A helical minibinder for the bacterial Rieske iron-sulfur subunit

A loop aspartate, surrounded by other acidic side chains, marked the binding site on this target, the Rieske iron-sulfur subunit of a bacterial cytochrome bc1 complex. All structures and binding effects here were computed from models, and none was measured.

The target sequence: MAAETTSFDPSRRAFLVGTCGVAALAAGGFGTALLADDAWAAEGIKRRKNGKVVVRVDKVPALKSDPSRVLLGTVKGTPVAVVREGDSYTALNLRCTHQGATVEGTSDGWKCPLHGSQFALDGDLERGPADSNLAEFKSRWRRKKRRLVVG

The starting binder, 80 residues long: QDVNDYWVMKRREFMAYVRKLRVSSKLYKKARQETRKIRAIIMKLMRDSERLGLSSEVIKEITDILFEELAEQLLRDINA

Structure prediction before any mutation:
Amino acid sequence: MAAETTSFDPSRRAFLVGTCGVAALAAGGFGTALLADDAWAAEGIKRRKNGKVVVRVDKVPALKSDPSRVLLGTVKGTPVAVVREGDSYTALNLRCTHQGATVEGTSDGWKCPLHGSQFALDGDLERGPADSNLAEFKSRWRRKKRRLVVG
Amino acid sequence: QDVNDYWVMKRREFMAYVRKLRVSSKLYKKARQETRKIRAIIMKLMRDSERLGLSSEVIKEITDILFEELAEQLLRDINA
């Protein structure tokens, strides 16, 4: 959801370009911002009692484009996103590998707000001071049901 | 710095090419892993450039060659 330093777009929960709020406004086609924490997760995303998050990738509007991403918020204490590139879906740990700040989305990937490390959408390092890629976050792909179980 | 921006551009171009080929998830992950090896090579060349007498232009030419070879390898893997 993050934009360049001077601009941002809070209109999507999970934001991205496929296009950011604090107010409990009805989200466009989702209307989920007015409900409980499960509503924050949006269509196609369900948090389970054991802390895992189930993503039905074909039902998440933010994942219909290629490439695309959706923020999951915190999963077991870690900020996590799911990224689609082609037919591949992966979960990324959004803690910058330099000093652990949460990276923010840009039009082309991720950027750490502390020292400016940059990462591709898939999490691979593009520019330091970080010296390693964003970690993949634990997930399991369920091919037949087209679900990513995160956590 | 200038070399790093060049590498980033070439990687983005390569990964977009990979997406257009609609390769399997396994081949996609392999292609991504190979770009990490290229990055390691380029970073080492940048780090050692003064000692080795390498200009930025030579390192960019090496970057081009490495991505060309990677693209050829990917196409062989698709056809295997």

That aspartate, Asp124, formed salt bridges with the binder's Arg11 on helix 1 and Arg36 on helix 2. Other binder arginines reached the target's Glu85, Asp108, Asp122, Glu126 and Glu136. Each variant was made from the running best, initially this starting design.

The first variant combined V8K, K29Y and R36S. Binder Val8 had rested against target Glu126, Lys29 had grazed Ser88, and Arg36 had paired with Asp124. Predicted binding after these mutations was greatly reduced, and they were dropped. The model could no longer place the binder reliably. Losing the Asp124 salt bridge was a plausible cause, though the other mutations may have contributed.

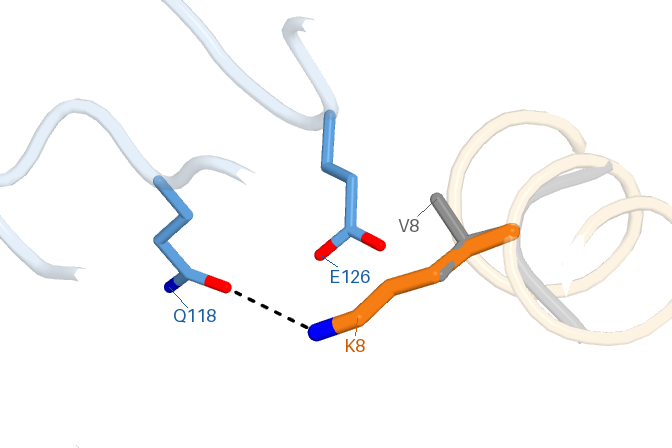
V8K beside target Gln118 and Glu126, with the old side chain gray, the new one orange and the target residues blue. Each close-up shows one of several predicted models, with close polar atoms joined by dashes; some don't hold up in repeat predictions, and the text doesn't count them.

Next came W7Y and V18A on helix 1, where Trp7 had brushed target Leu125 and Glu126 and Val18 had made no lasting contact. The pair boosted predicted affinity and was carried forward. Neither new residue held a target contact. Elsewhere, binder Ser25 settled against Ser88, while Arg32 stopped packing against Asp124 and Arg39 lost its hydrogen bond to the Leu125 backbone. Smaller side chains may have let the helices seat differently, but the contacts did not clearly explain the gain.

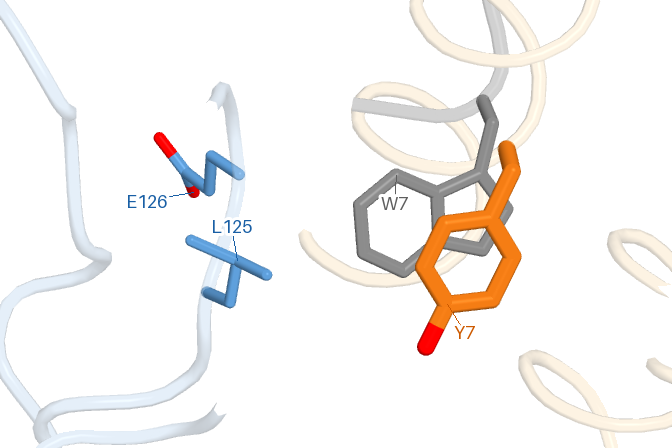
W7Y beside target Leu125 and Glu126.

R11E, R22F and K29D followed. Binder Arg11 had bridged target Asp122 and Asp124, the loop residue Arg22 had paired with Asp87, and Lys29 had skimmed Ser88 and Thr90. This variant was expected to bind far worse and was discarded. No dependable pose emerged, probably because trading positive charges for negative ones set the binder against an acidic surface.

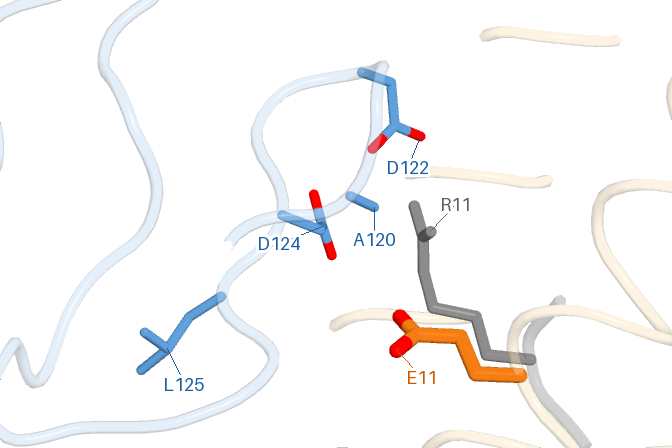
R11E, laid onto the earlier design's pose, with target Asp122, Asp124 and Leu125.

Another variant carried V8Y, R12P and S25P. Binder Val8 had lain against target Glu126, Arg12 had bridged Asp108 and Glu126, and Ser25 had hydrogen-bonded to Ser88. Against the running best, it was predicted to be a much poorer binder. Its placement was uncertain. Proline lacks the amide hydrogen that helical hydrogen bonding uses, so backbone strain may have compounded the loss of Arg12's charge.

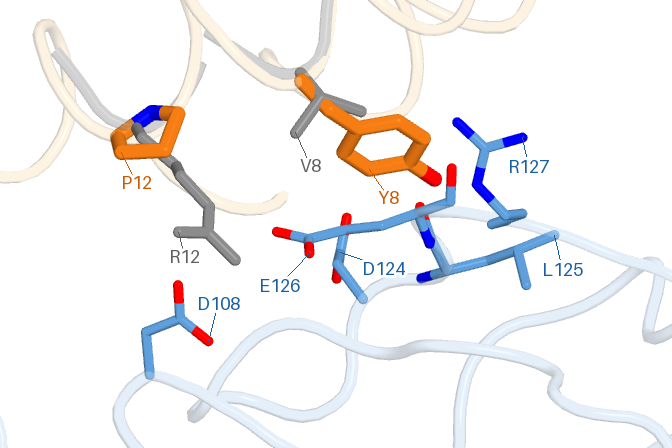
R12P and V8Y, laid onto the earlier design's pose, with target Asp108 and Glu126.

N4M, R22H and K29N were tried together. Binder Asn4 had hydrogen-bonded to the backbone of target Glu126, Arg22 had paired with Asp87, and Lys29 had lightly touched Ser88 and Thr90. In silico, affinity declined relative to the running best, which stayed in place. Met4 and His22 kept no steady contact, and Asn29 only grazed Ser88. The missing hydrogen bond and salt bridge were the likely costs.

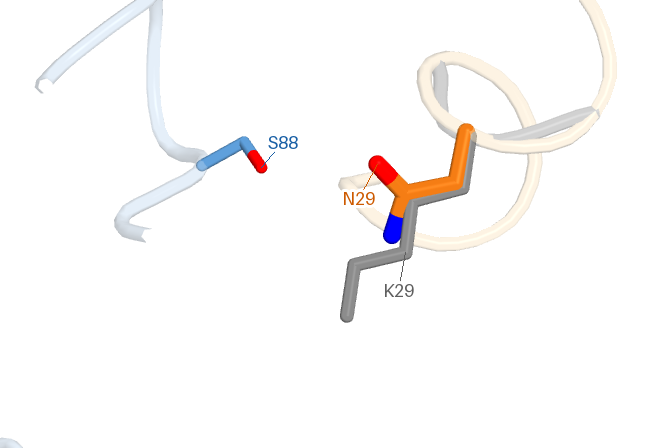
K29N beside target Ser88, with the old binder laid onto the new pose.

Q33K and R47E on helix 2, with L75E on helix 3, replaced residues that had no regular contact with the target. Predicted binding was about unchanged, and the mutations were not kept. The new residues also stayed clear, suggesting that added acids were tolerable away from the interface.

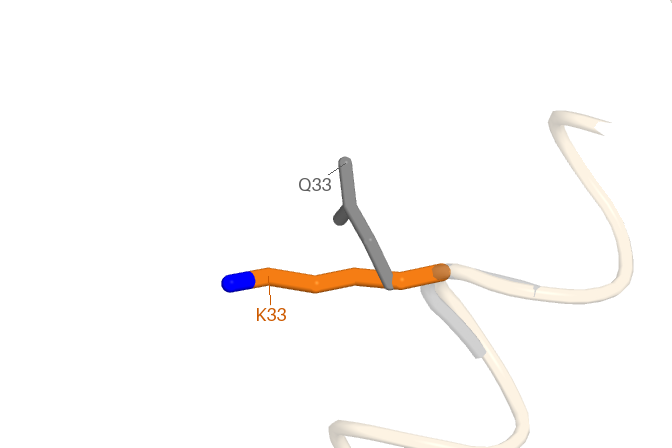
Q33K, with no target residue close enough to draw.

Y28H and R36E both fell on helix 2, where Tyr28 had packed against and hydrogen-bonded to target Glu85, and Arg36 had paired with Asp124. The mutations compromised predicted affinity and were dropped. His28 lay against Glu85 and Ser88 without the hydrogen bond, while Glu36 gained one to Asn133 but put its negative charge beside Asp124. Binder Arg19 lost its Glu85 salt bridge and leaned on Asp66 and Pro67, Arg22 paired with Asp66, and Ser25 stopped packing against Ser88. The new contacts apparently could not offset the repulsion and the weakened hold on Glu85.

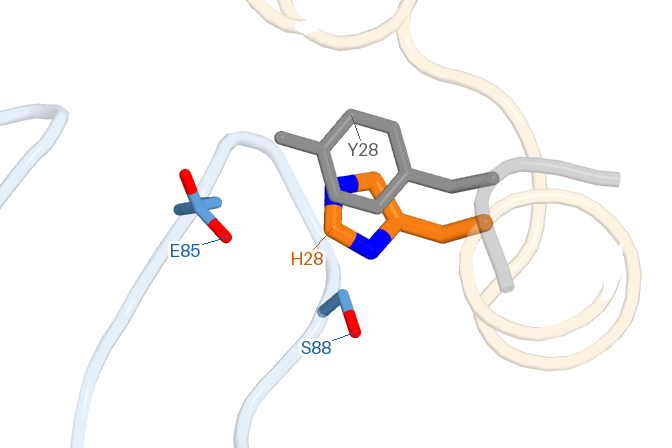
Y28H beside target Glu85 and Ser88.

D2S near the binder's amino terminus and Y17R on helix 1 changed residues with no persistent target contact. This variant was expected to bind about the same, so the running best stood. Neither replacement engaged the target, which suggested that extra positive charge did little without a partner in reach.

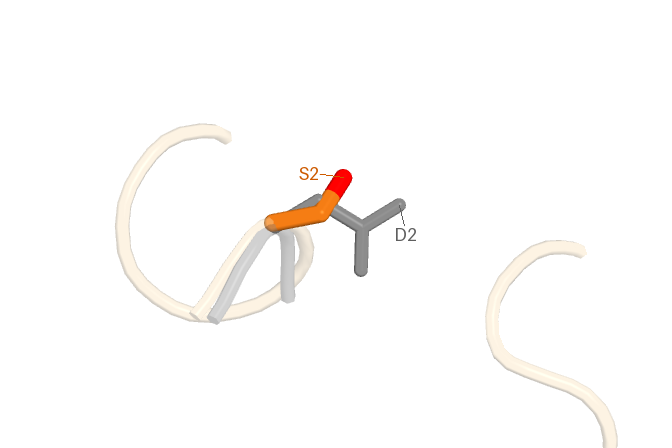
D2S, with no target residue close enough to draw.

R19A and R36P replaced the binder arginines paired with target Glu85 and Asp124, respectively. Against the running best, they were predicted to leave a far poorer binder. Ala19 still touched Glu85, Pro36 only brushed Asp124 and Asn133, and Arg22 picked up a salt bridge to Asp66. Packing alone seemed no substitute for the lost charge pairs, although proline may also have disturbed helix 2.

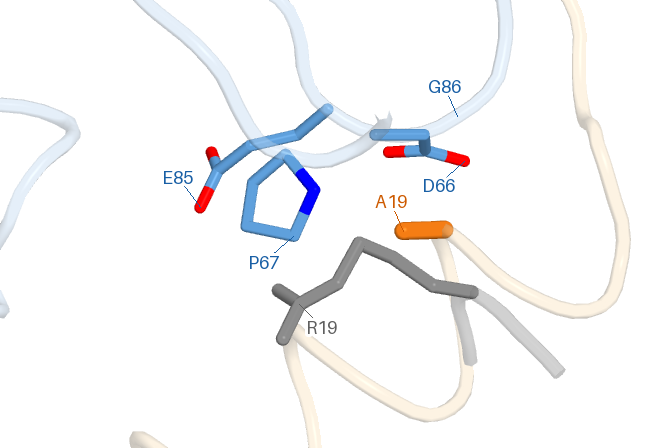
R19A beside target Asp66, Pro67, Glu85 and Gly86.

Y7F, R47A and T63N altered one position on each helix, none in steady contact with the target. In silico, affinity improved, and this variant became the running best. The new residues made no steady contact either, so the interface offered no explanation. An effect on the binder's own fold was possible, but no single mutation could be credited.

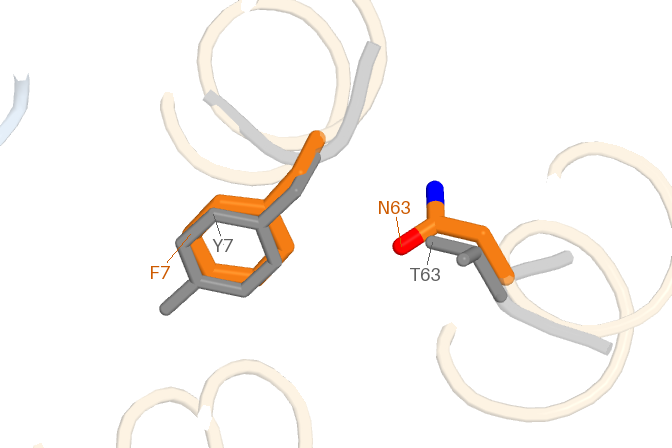
Y7F and T63N, with no target residue close enough to draw.

D2S then returned alongside S25A on helix 2 and E72K on helix 3. Of the old residues, only Ser25 had rested on the target, at Ser88. Predicted binding improved, and all three mutations were kept. Ala25 preserved that packing, while Ser2 and Lys72 stayed off the interface. Alanine favors helices, and E72K made the binder more positive overall, so either might have helped, but neither was tested alone.

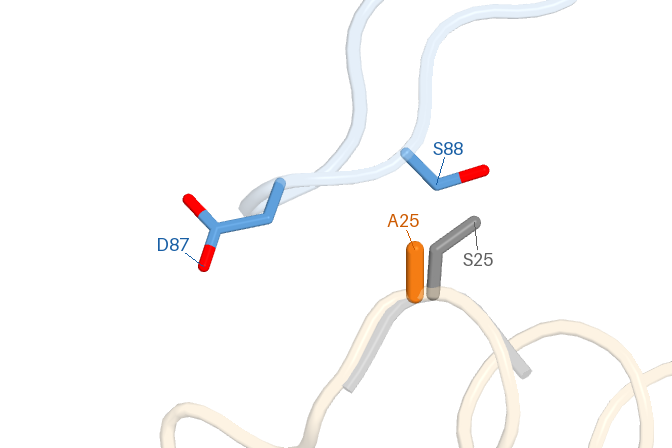
S25A beside target Asp87 and Ser88.

The next variant combined R11E, Y28N and R36K. Binder Arg11 had bridged target Asp122 and Asp124, Tyr28 had hydrogen-bonded to Glu85, and Arg36 had also held Asp124. These mutations severely compromised predicted affinity and were discarded. The model found no convincing pose. A glutamate facing the aspartates was the obvious suspect, though asparagine also lacked tyrosine's reach.

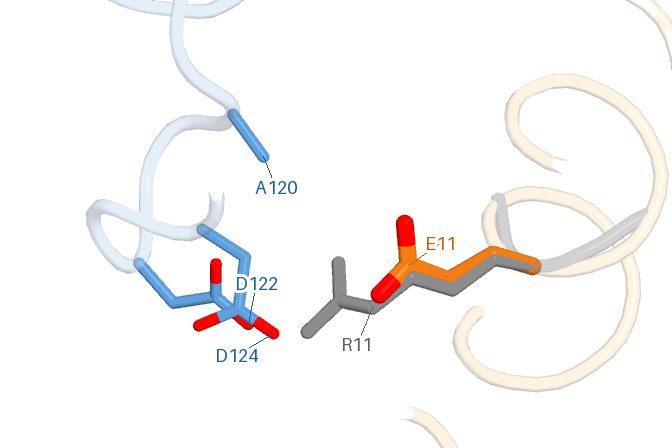
R11E, laid onto the earlier design's pose, with target Ala120, Asp122 and Asp124.

N4E and R32K changed binder Asn4, which had bonded to the target's Glu126 backbone, and Arg32, which had lain against Asp122 and paired with Glu136. This variant was expected to bind worse and was not kept. Glu4 merely skimmed Glu126 and Arg127, while Lys32 bridged Glu85 and Asp122 in place of Glu136. Both variants that replaced Asn4 lost its hydrogen bond and fared worse, which suggested that the bond mattered, though the lysine's change of partners could also have had a cost.

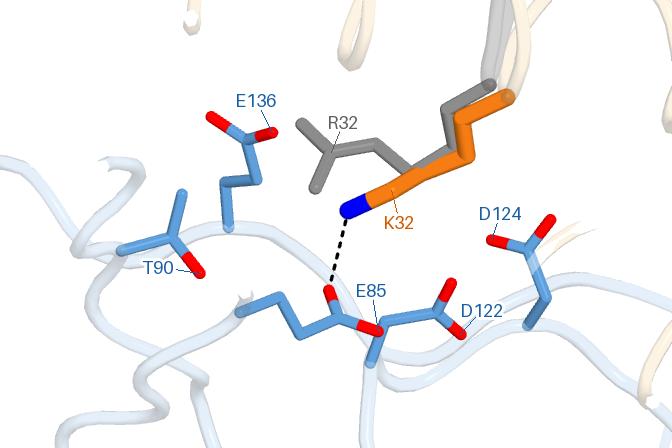
R32K among target Glu85, Asp122, Asp124 and Glu136.

R32E and R39K were paired on helix 2, where Arg32 had engaged target Asp122 and Glu136 and Arg39 had just reached Leu125. Against the running best, the result was predicted to be a much poorer binder. It could not be placed with confidence, most plausibly because Glu32 introduced a carboxylate into a cluster of target acids.

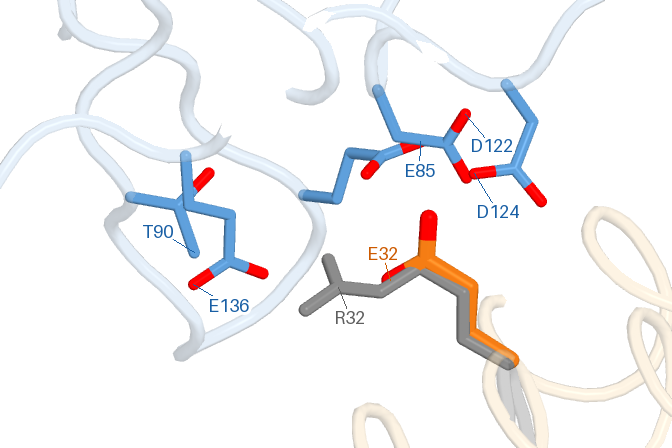
R32E, laid onto the earlier design's pose, with target Glu85, Asp122, Asp124 and Glu136.

R11Q, R19Y and R36K came together. Binder Arg11 had paired with target Asp122 and Asp124, Arg19 with Glu85, and Arg36 with Asp124. In silico, affinity fell far below that of the running best. No reliable pose remained even though no acid had been added, so removing charge partners may have been enough. Lysine at position 36 kept the charge but lacked arginine's broad hydrogen-bonding group.

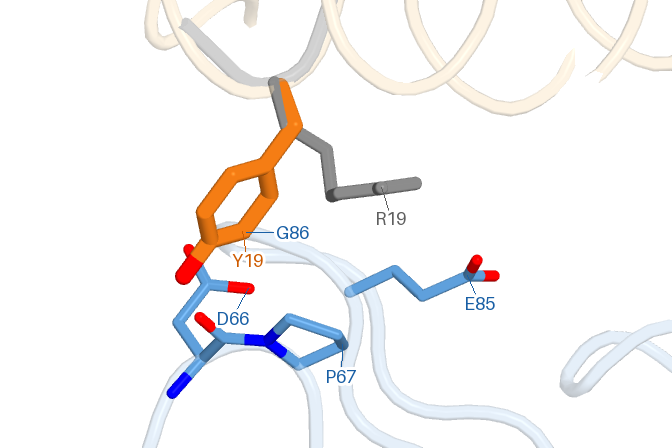
R19Y, laid onto the earlier design's pose, with target Asp66, Pro67 and Glu85.

R11E, R12K and R32I replaced binder Arg11, the partner of target Asp122 and Asp124, Arg12, the partner of Asp108 and Glu126, and Arg32, the partner of Glu136. Predicted binding was greatly reduced, and the variant was dropped. Its position on the target was unresolved. Charge reversal at position 11 and a hydrophobic side chain among the acids at position 32 probably both contributed.

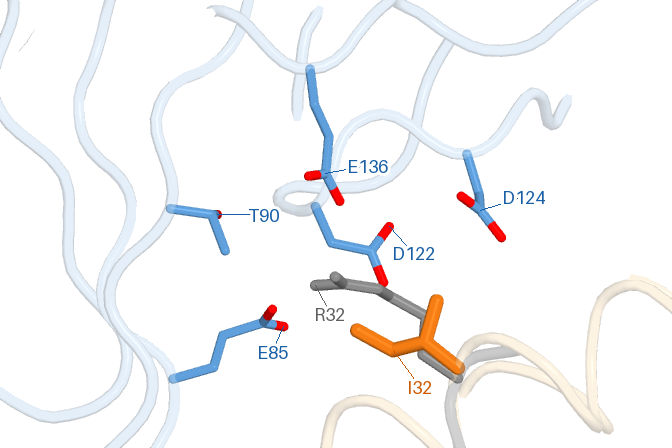
R32I, laid onto the earlier design's pose, with target Glu85, Asp122, Asp124 and Glu136.

The overall best was the variant that added D2S, S25A and E72K. Relative to the start it carried D2S, W7F (by way of tyrosine), V18A, S25A, R47A, T63N and E72K. It was predicted to bind far better than the starting design, and its interface was modelled with confidence.

Its sequence: QSVNDYFVMKRREFMAYARKLRVSAKLYKKARQETRKIRAIIMKLMADSERLGLSSEVIKEINDILFEELAKQLLRDINA

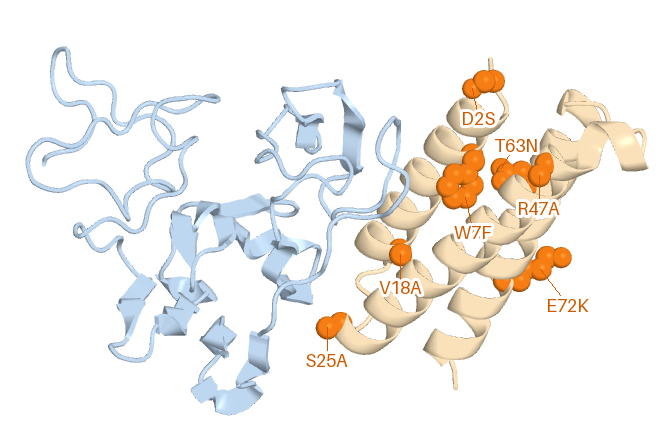
The whole final complex, with the target pale blue, the binder pale orange and the side chains that differ from the start as orange spheres.

The predictions favored a binder that met this acidic site with well-placed arginines: Arg11 for target Asp122 and Asp124, Arg12 for Asp108 and Glu126, Arg19 for Glu85, Arg32 for Glu136, and Arg36 for Asp124. Around them, they favored hydrogen bonds from binder Asn4 to the Glu126 backbone and from Tyr28 to Glu85, with compact side chains, Val8 and Ala25, resting against Glu126 and Ser88. Because mutations always came in groups, each position's share remained an inference. The models disfavored variants that put acids opposite the target's carboxylates, placed prolines in the contacting helices or replaced those arginines, and lysine was never shown to be an adequate substitute. The predicted gains came from keeping the salt bridges intact while changing residues at the rim or away from the interface.